# Reshaping a minibinder's interface with a bacterial tRNA-specific adenosine deaminase

The starting design is a 93-residue helical minibinder that rests its first and fourth helices against the target, a bacterial tRNA-specific adenosine deaminase.

Target sequence: MDKIFFMNEAINEAKKAYDKGETPIGAVIVKDSEIIGRGHNLTETLRDGTAHAEMLAIKDASETLGGWRLTDCDLYVTMEPCIMCSGAIVNSRIKNIIIGTKHIKNANIEKQHTFKMEYFKDSRVNVEFGIMEDECSIILQRFFKDLRKK

Starting binder: DKKLAKTVIEILKFAIKIVKKYGGGDPKKLKSLKKALKSGDPKKFLSAAKYLISEAKKLKNNNKKLSKRRRENMSSLINYINTAVKLAKKLMQ

The two are predicted to dock like this:
């Protein structure tokens, strides 16, 4: 149940991105059952290709703790992190990643997924998928459907 | 059904944990509420939710020591408890 609460808060961040015309991806970072960092996609808003939900949540949590080591922290994110964010997660010492939904599959995406899962395993980062998966997927599907209408 | 009641119990147990973490609520009352949830009685769920919402609002509005982030987290908790209220009312129908 703690996971449902925290993933729902990541979804609320994704909705903020949606309302700004951004890809609706959201993240929260949790330590000791407290949200200490929040982020949502702002790549268009900030004109910054690295302004992903995970990157902004990591920055926010680091400011909250007064340091870059996010030891014993859990990251909740609505969509599987990209390779860039996967590196940031490992470098930040995050212990667990809880993911809502995966990327749409093709051969290139499958290779990247395999690489990231091995990278997390080798880095002793625990990964869990499927928490509120349908809710995380629906907001993305809705966003891309709405873009096609414009 | 039993799955719906279990969901409500888990939400309210989480809310008790968080209210206690921030120094809210009376310790005896929180312990009594946790025991009462085991009954599975929807009326006890609603009573517990009402108390926990009130205590979370006190923490949010009256505690000047809480950061902006912690006040935002209290708002999130209140919304989560309101989900439990909706589910408990369904159990009574």
């Amino acid at each position: 149940m703690d996971k449902i609460f925290f993933m729902n808060e990541a979804i609320n961040e994704a909705k903020k991105a949606y309302d700004k015309g951004e890809t609706p991806i959201g993240a929260v970072i949790v330590k000791d059952s407290e949200i200490i960092g929040r982020g949502h996609n702002l790549t268009e808003t900030l004109r910054d290709g690295t302004a992903h939900a995970e990157m902004l949540a990591i920055k926010d949590a680091s400011e909250t703790l007064g340091g870059w080591r996010l030891t014993d922290c859990d990251l909740y994110v609505t969509m599987e992190p990209c390779i860039m964010c996967s590196g940031a997660i490992v470098n930040s010492r995050i212990k667990n990643i809880i993911i809502g939904t995966k990327h749409i599959k093709n051969a290139n995406i499958e290779k990247q997924h395999t690489f990231k899962m091995e990278y997390f395993k080798d880095s002793r980062v625990n990964v869990e998928f499927g928490i509120m998966e349908d809710e995380c997927s629906i907001i993305l599907q809705r966003f891309f459907k709405d873009l096609r209408k414009k | 059904d039993k799955k719906l009641a279990k969901t409500v119990i888990e939400i309210l147990k989480f809310a008790i944990k968080i209210v206690k973490k921030y120094g809210g609520g009376d310790p005896k009352k929180l312990k009594s509420l946790k025991k009462a949830l085991k009954s599975g009685d929807p009326k006890k769920f609603l009573s517990a939710a009402k108390y926990l919402i009130s205590e979370a609002k006190k923490l949010k509005n009256n505690n000047k020591k809480l950061s902006k982030r912690r006040r935002e987290n209290m708002s999130s908790l209140i919304n989560y408890i309101n989900t439990a209220v909706k589910l408990a009312k369904k159990l009574m129908q």

Helix 1 lies across the target's N-terminal residues and its Asp32–Ser33 loop. Helix 4 follows the target's strand from Glu34 to Arg38 and the helix bearing Phe5 and Glu9.

All structures and effects on binding here are computed, not measured in a laboratory. Each mutant is built from, and compared with, the best design so far, called the parent.

## The strand and its surroundings

The first mutant combines E10F and R70Y. The binder's Glu10 rests on the target's Met1, and its Arg70 forms a salt bridge with the target's Glu34. Should both changes be made, recognition of the target is predicted to deteriorate sharply. The mutant has no reliable bound position. Losing the salt bridge may contribute, but the changes cannot be judged separately.

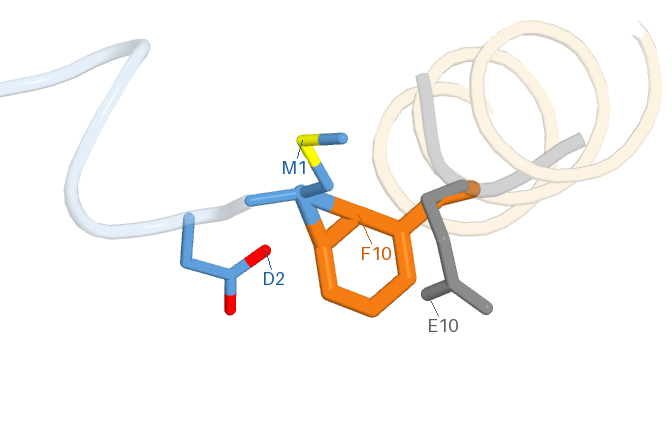
E10F near the target's Met1 and Asp2, with the old side chain gray, the new one orange and target residues blue. Dashes in these pictures mark polar contacts in a single prediction; the text counts only contacts that most of the models share.

N73L replaces an asparagine that hydrogen-bonds to the target's Arg38 and to the backbone of its Ile35. Once this change is made, the binder is expected to grip far more loosely than the parent. Leucine packs on the target's Phe5, but its side chain cannot form hydrogen bonds. Those bonds probably hold helix 4 in register, since the binder's Glu72 and Ser76 also lose packing.

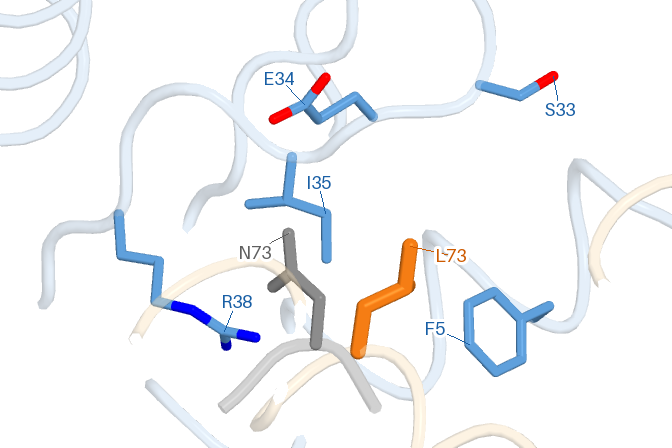
N73L among the target's Phe5, Ser33, Glu34, Ile35 and Arg38.

K21G removes a lysine that hydrogen-bonds to the backbone of the target's Asp32. The binder bearing it is predicted to stick worse than the parent. Glycine makes no lasting contact, which likely loosens the hold on this loop, and its flexibility may also weaken the helix.

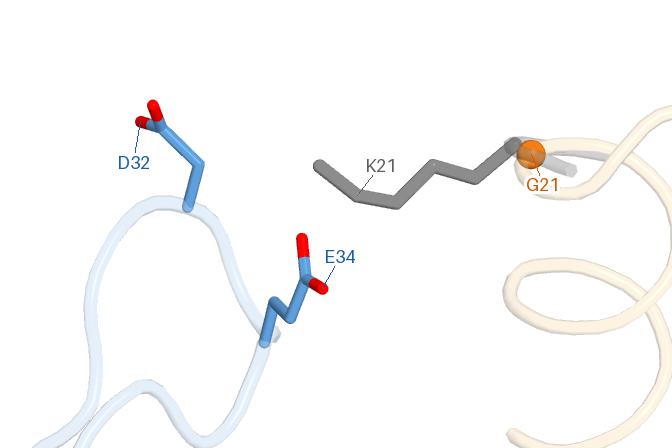
K21G beside the target's Asp32 and Glu34.

E10Y and E72S come together. The binder's Glu10 touches the target's Met1, while its Glu72 pairs with the target's Arg38 but sits near the like-charged Glu13. With both changes, the modelled complex seems much more loosely bound. Tyrosine only grazes the target's Asp2, and serine hardly reaches Arg38, so neither appears to replace what is lost.

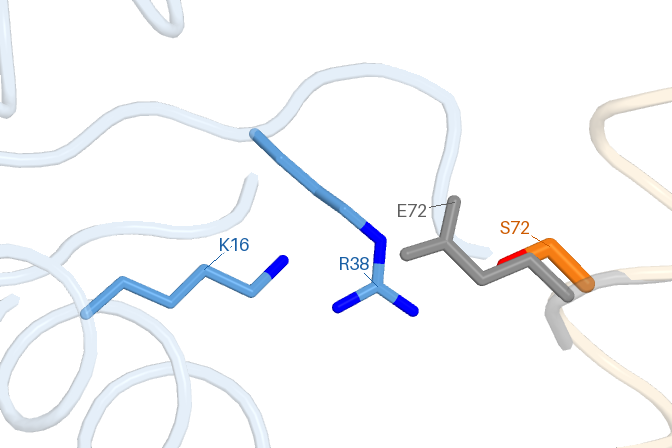
E72S near the target's Lys16 and Arg38.

## The target's N-terminal patch

E10R reverses the charge of the binder residue resting on the target's Met1. This mutant's predicted affinity is higher than the parent's. Arg10 forms a salt bridge with the target's Asp2 and packs on its Ile4. The binder's Lys17 gives up its own bridge to Asp2, while its Tyr80 gains a hydrogen bond there. A long, positive side chain plausibly suits this mix of acid and hydrocarbon. The mutant becomes the parent.

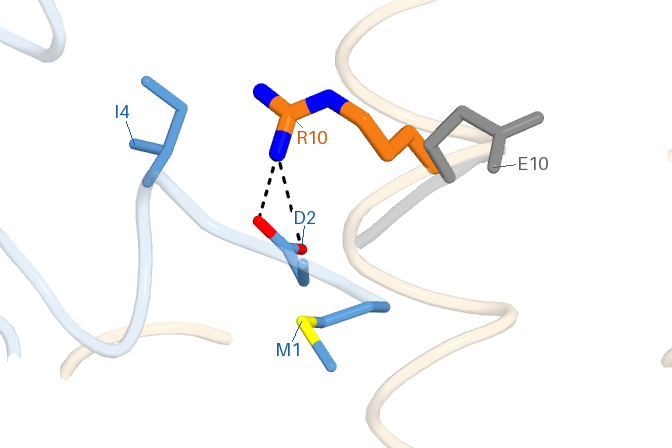
E10R with the target's Met1, Asp2 and Ile4.

The next mutant carries L77F and Y80F. The binder's Leu77 just brushes the target's Phe5, while its Tyr80 packs on Phe5 and Asp2 and hydrogen-bonds to the latter. Carrying both, it is predicted to be a much weaker binder than the parent. Phe77 adds little, and Phe80 lacks the hydroxyl that bonded to Asp2. The binder's Arg10 also loses its salt bridge as contacts shift toward the target's Met1. The hydroxyl may organize this patch, though its role is not isolated.

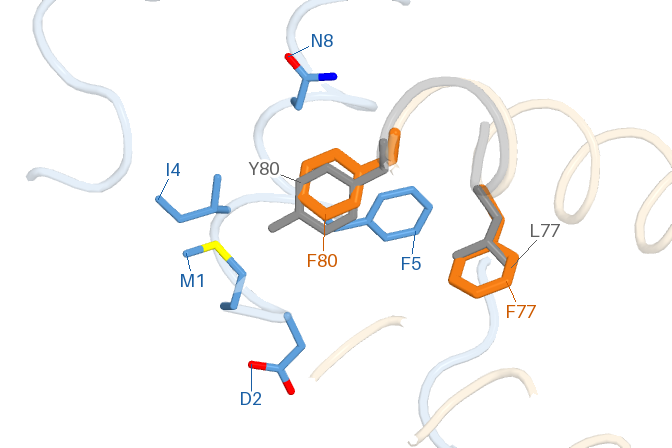
Y80F and L77F near the target's Met1, Asp2, Ile4, Phe5 and Asn8.

F14D and R70M alter both helices. The binder's Phe14 packs on the target's Asp2, Phe5 and Phe6, and its Arg70 pairs with the target's Glu34. Should these changes be made, recognition is expected to deteriorate severely. No dependable bound arrangement emerges. Aspartate is a poor match for aromatic rings beside another acid, and methionine cannot form a salt bridge, so either could be responsible.

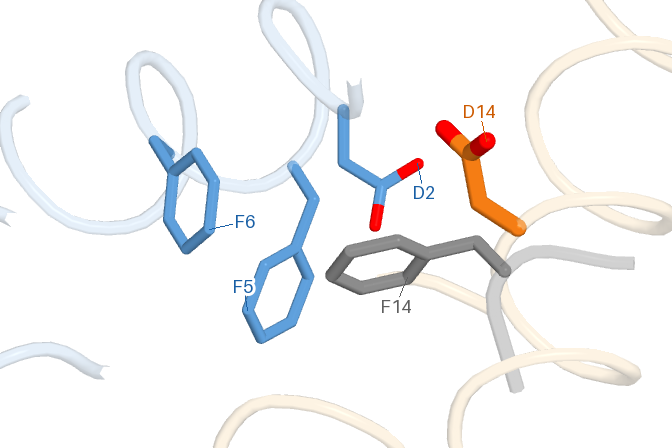
F14D against the target's Asp2, Phe5 and Phe6.

I11R replaces an isoleucine in faint contact with the target's Asp2. Once it is made, the binder is predicted to grip more loosely than the parent. Arg11 only skims the target's Ile4, and the binder's Arg10 loses its packing there. A second arginine may simply disturb the first.

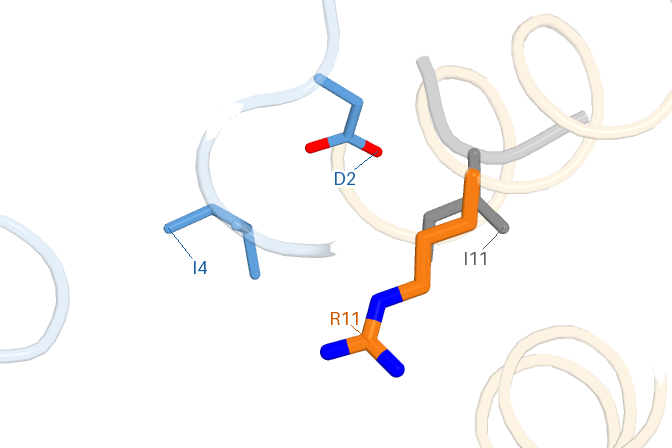
I11R near the target's Asp2 and Ile4.

F14L and K17L change the binder's ring on the target's Asp2, Phe5 and Phe6, and the lysine bonded to the target's Ser33. The binder bearing both is predicted to stick far worse than the parent. Leu14 keeps Asp2 and Phe5 but misses Phe6, and Leu17 cannot hydrogen-bond to Ser33. Hydrophobicity alone seems insufficient to replace their reach and polarity.

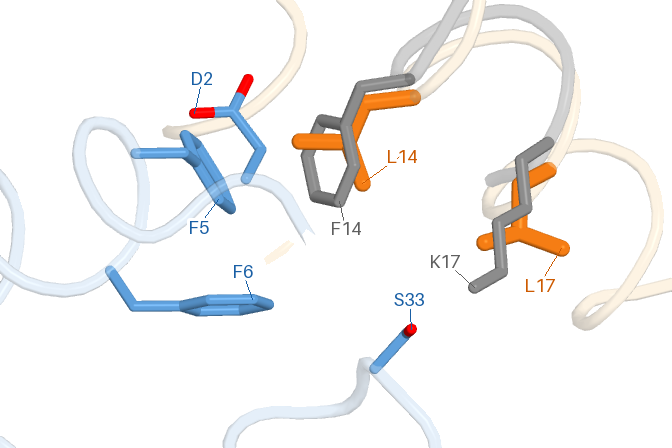
F14L and K17L with the target's Asp2, Phe5, Phe6 and Ser33.

## Helix 4 against the target's helix

S76R enlarges a serine that packs on the target's Phe5 and Glu9 and hydrogen-bonds to Glu9. With this change, the modelled complex seems about as tightly bound as before. Arginine keeps the packing and forms a salt bridge with Glu9, a gain perhaps offset by the cost of ordering a long side chain. The parent stays.

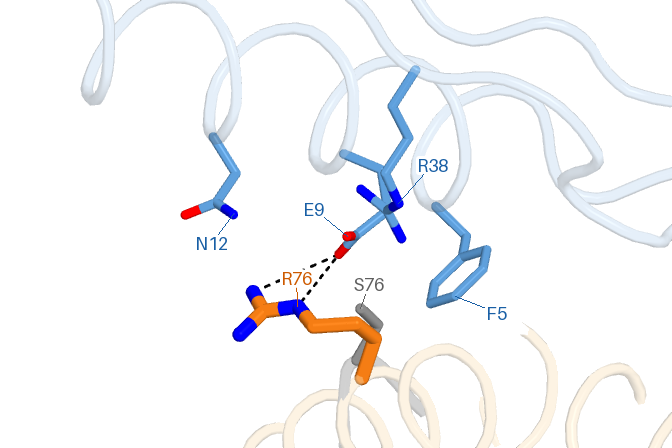
S76R among the target's Phe5, Glu9, Asn12 and Arg38.

L77E puts an acid where the binder's leucine lightly touches the target's Phe5. Predicted affinity is lower than the parent's. Glu77 packs on Phe5 but lies near the target's Glu34. Repulsion may shift the binder, whose Lys17 and Lys21 lose their hydrogen bonds to the target's loop.

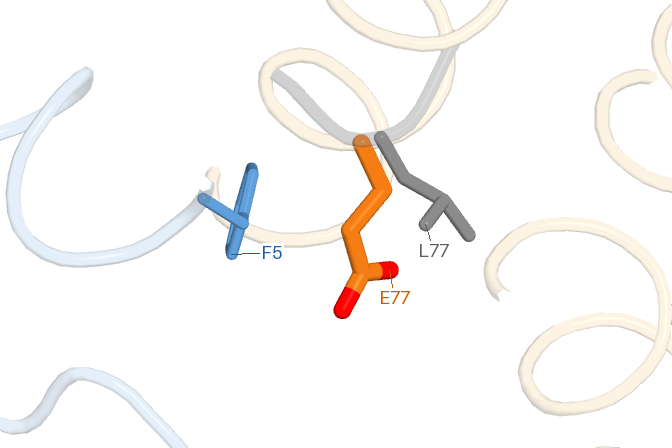
L77E beside the target's Phe5.

K17H and E72R arrive together. The binder's Lys17 hydrogen-bonds to the target's Ser33, and its Glu72 pairs with the target's Arg38. Carrying both, the mutant is predicted to be a stronger binder than the parent. His17 keeps the Ser33 bond. Arg72 forms a salt bridge with the target's Glu13 and packs on Arg38, despite the positive charges of Arg38 and nearby Lys16. The binder's Arg69 trades the target's Asp60 for Glu34. This new charge pairing may help, but neither change can take sole credit. Both are carried forward.

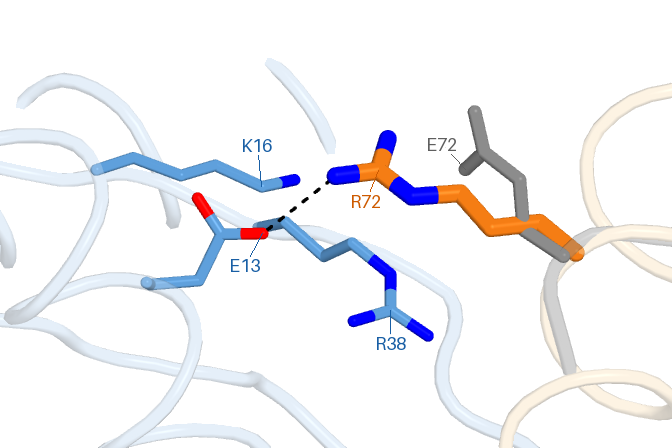
E72R with the target's Glu13, Lys16 and Arg38.

## Along helix 1

K2P and V8A replace the binder's Lys2 and Val8, neither in steady contact with the target. Should they be made, recognition is expected to continue essentially unaltered. The new residues also stay clear of the target, which probably explains the indifference. The parent is retained.

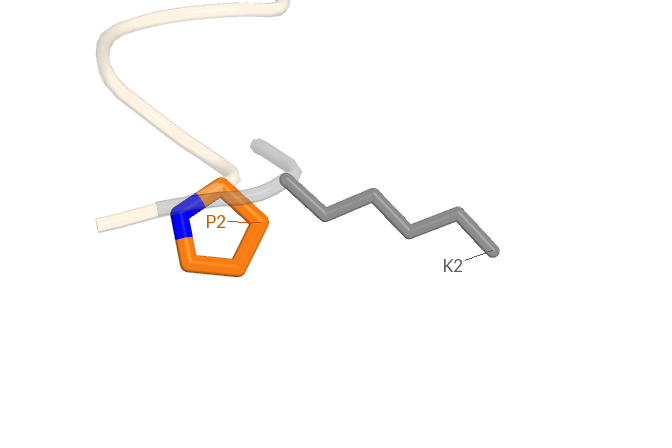
K2P, with no target residue close enough to be drawn.

A15G and Y22M change an alanine with no lasting target contact and a tyrosine that now only grazes the target's Glu34. Once both are made, the binder is predicted to grip more tightly than the parent. Neither new residue holds a contact with the target, so the contacts do not explain the gain. This mutant becomes the parent.

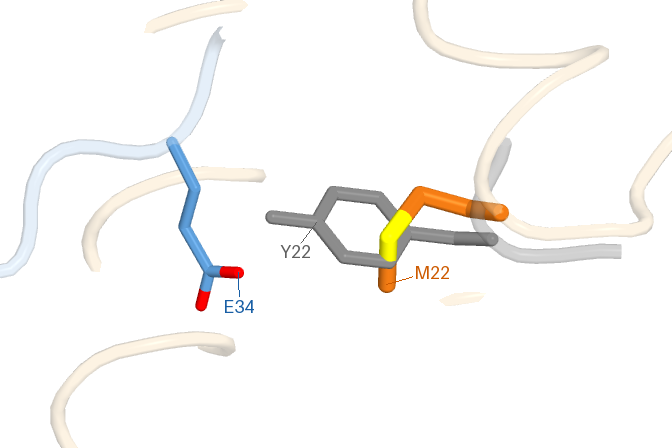
Y22M near the target's Glu34.

## Contacts with the target's acidic residues

S76A removes the binder's hydroxyl that bonds to the target's Glu9. The binder bearing it is expected to stick about as well as the parent, which is kept. Alanine still packs on the target's Phe5 and Glu9. Serine, arginine and alanine all share that packing, suggesting the polar bond is optional.

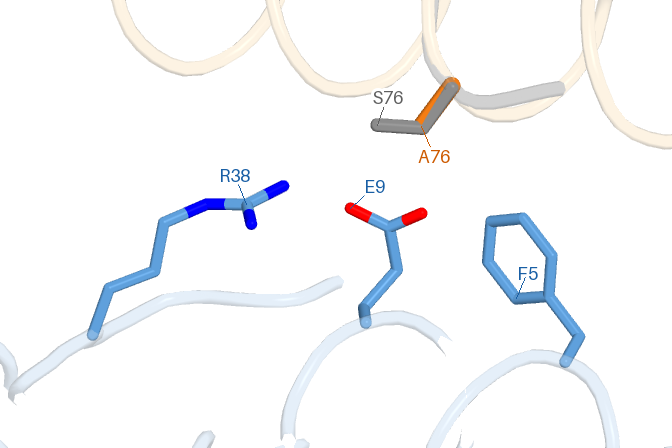
S76A with the target's Phe5, Glu9 and Arg38.

R10G and R69E remove two binder arginines. Arg10 pairs with the target's Asp2 and packs on Ile4, while Arg69 pairs with the target's Glu34 and packs on Ile36 and Thr64. With both changes, the modelled complex seems far more loosely bound. Gly10 scarcely meets the target's Met1, and the binder's Tyr80 loses Asp2. Glu69 finds a salt bridge with the target's Arg38 but sits near its Asp60. The new bridge apparently cannot offset these combined costs.

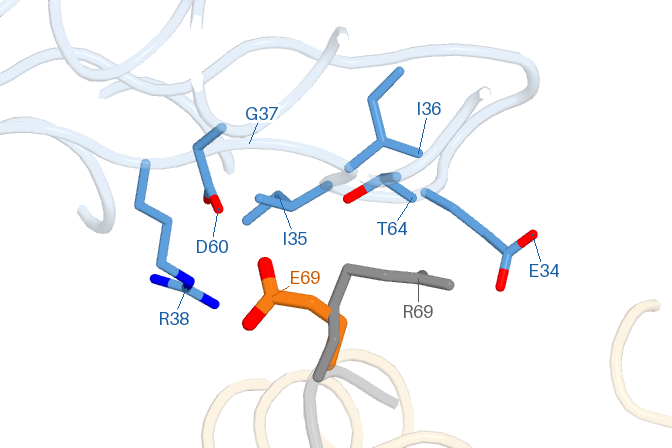
R69E among the target's Glu34, Ile35, Ile36, Gly37, Arg38, Asp60 and Thr64.

## What this target wants

The best design carries E10R, A15G, K17H, Y22M and E72R. It is predicted to bind far better than the start, with a confidently modelled interface.

Final binder: DKKLAKTVIRILKFGIHIVKKMGGGDPKKLKSLKKALKSGDPKKFLSAAKYLISEAKKLKNNNKKLSKRRRRNMSSLINYINTAVKLAKKLMQ

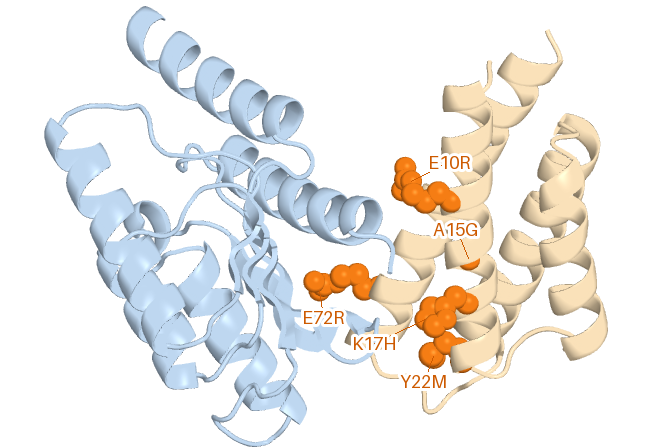
The final complex, with the target pale blue, the binder pale orange and side chains that differ from the start as orange spheres.

On helix 1, the predictions favor arginine at binder position 10 to reach the target's Asp2 and Ile4, and phenylalanine at 14 to cover its Phe5 and Phe6. They also favor a hydrogen-bonding residue at 17 and lysine at 21 to hold the target's Asp32–Ser33 loop.

On helix 4, they favor Asn73 bonding to the target's strand, Tyr80 spanning the target's Asp2 and Phe5, and arginines at 69 and 70 facing the target's Glu34. Arg72 packs on the target's Arg38, although its bridge to Glu13 does not persist in the final model. Position 76 accepts small or long side chains. The evidence is most direct for binder positions 10, 21, 73 and 76, where single changes isolate the effect.

The predictions argue against an acid at binder position 77, an extra arginine at 11, and trading the hydrogen bonds of Lys21 or Asn73 for side chains that cannot make them.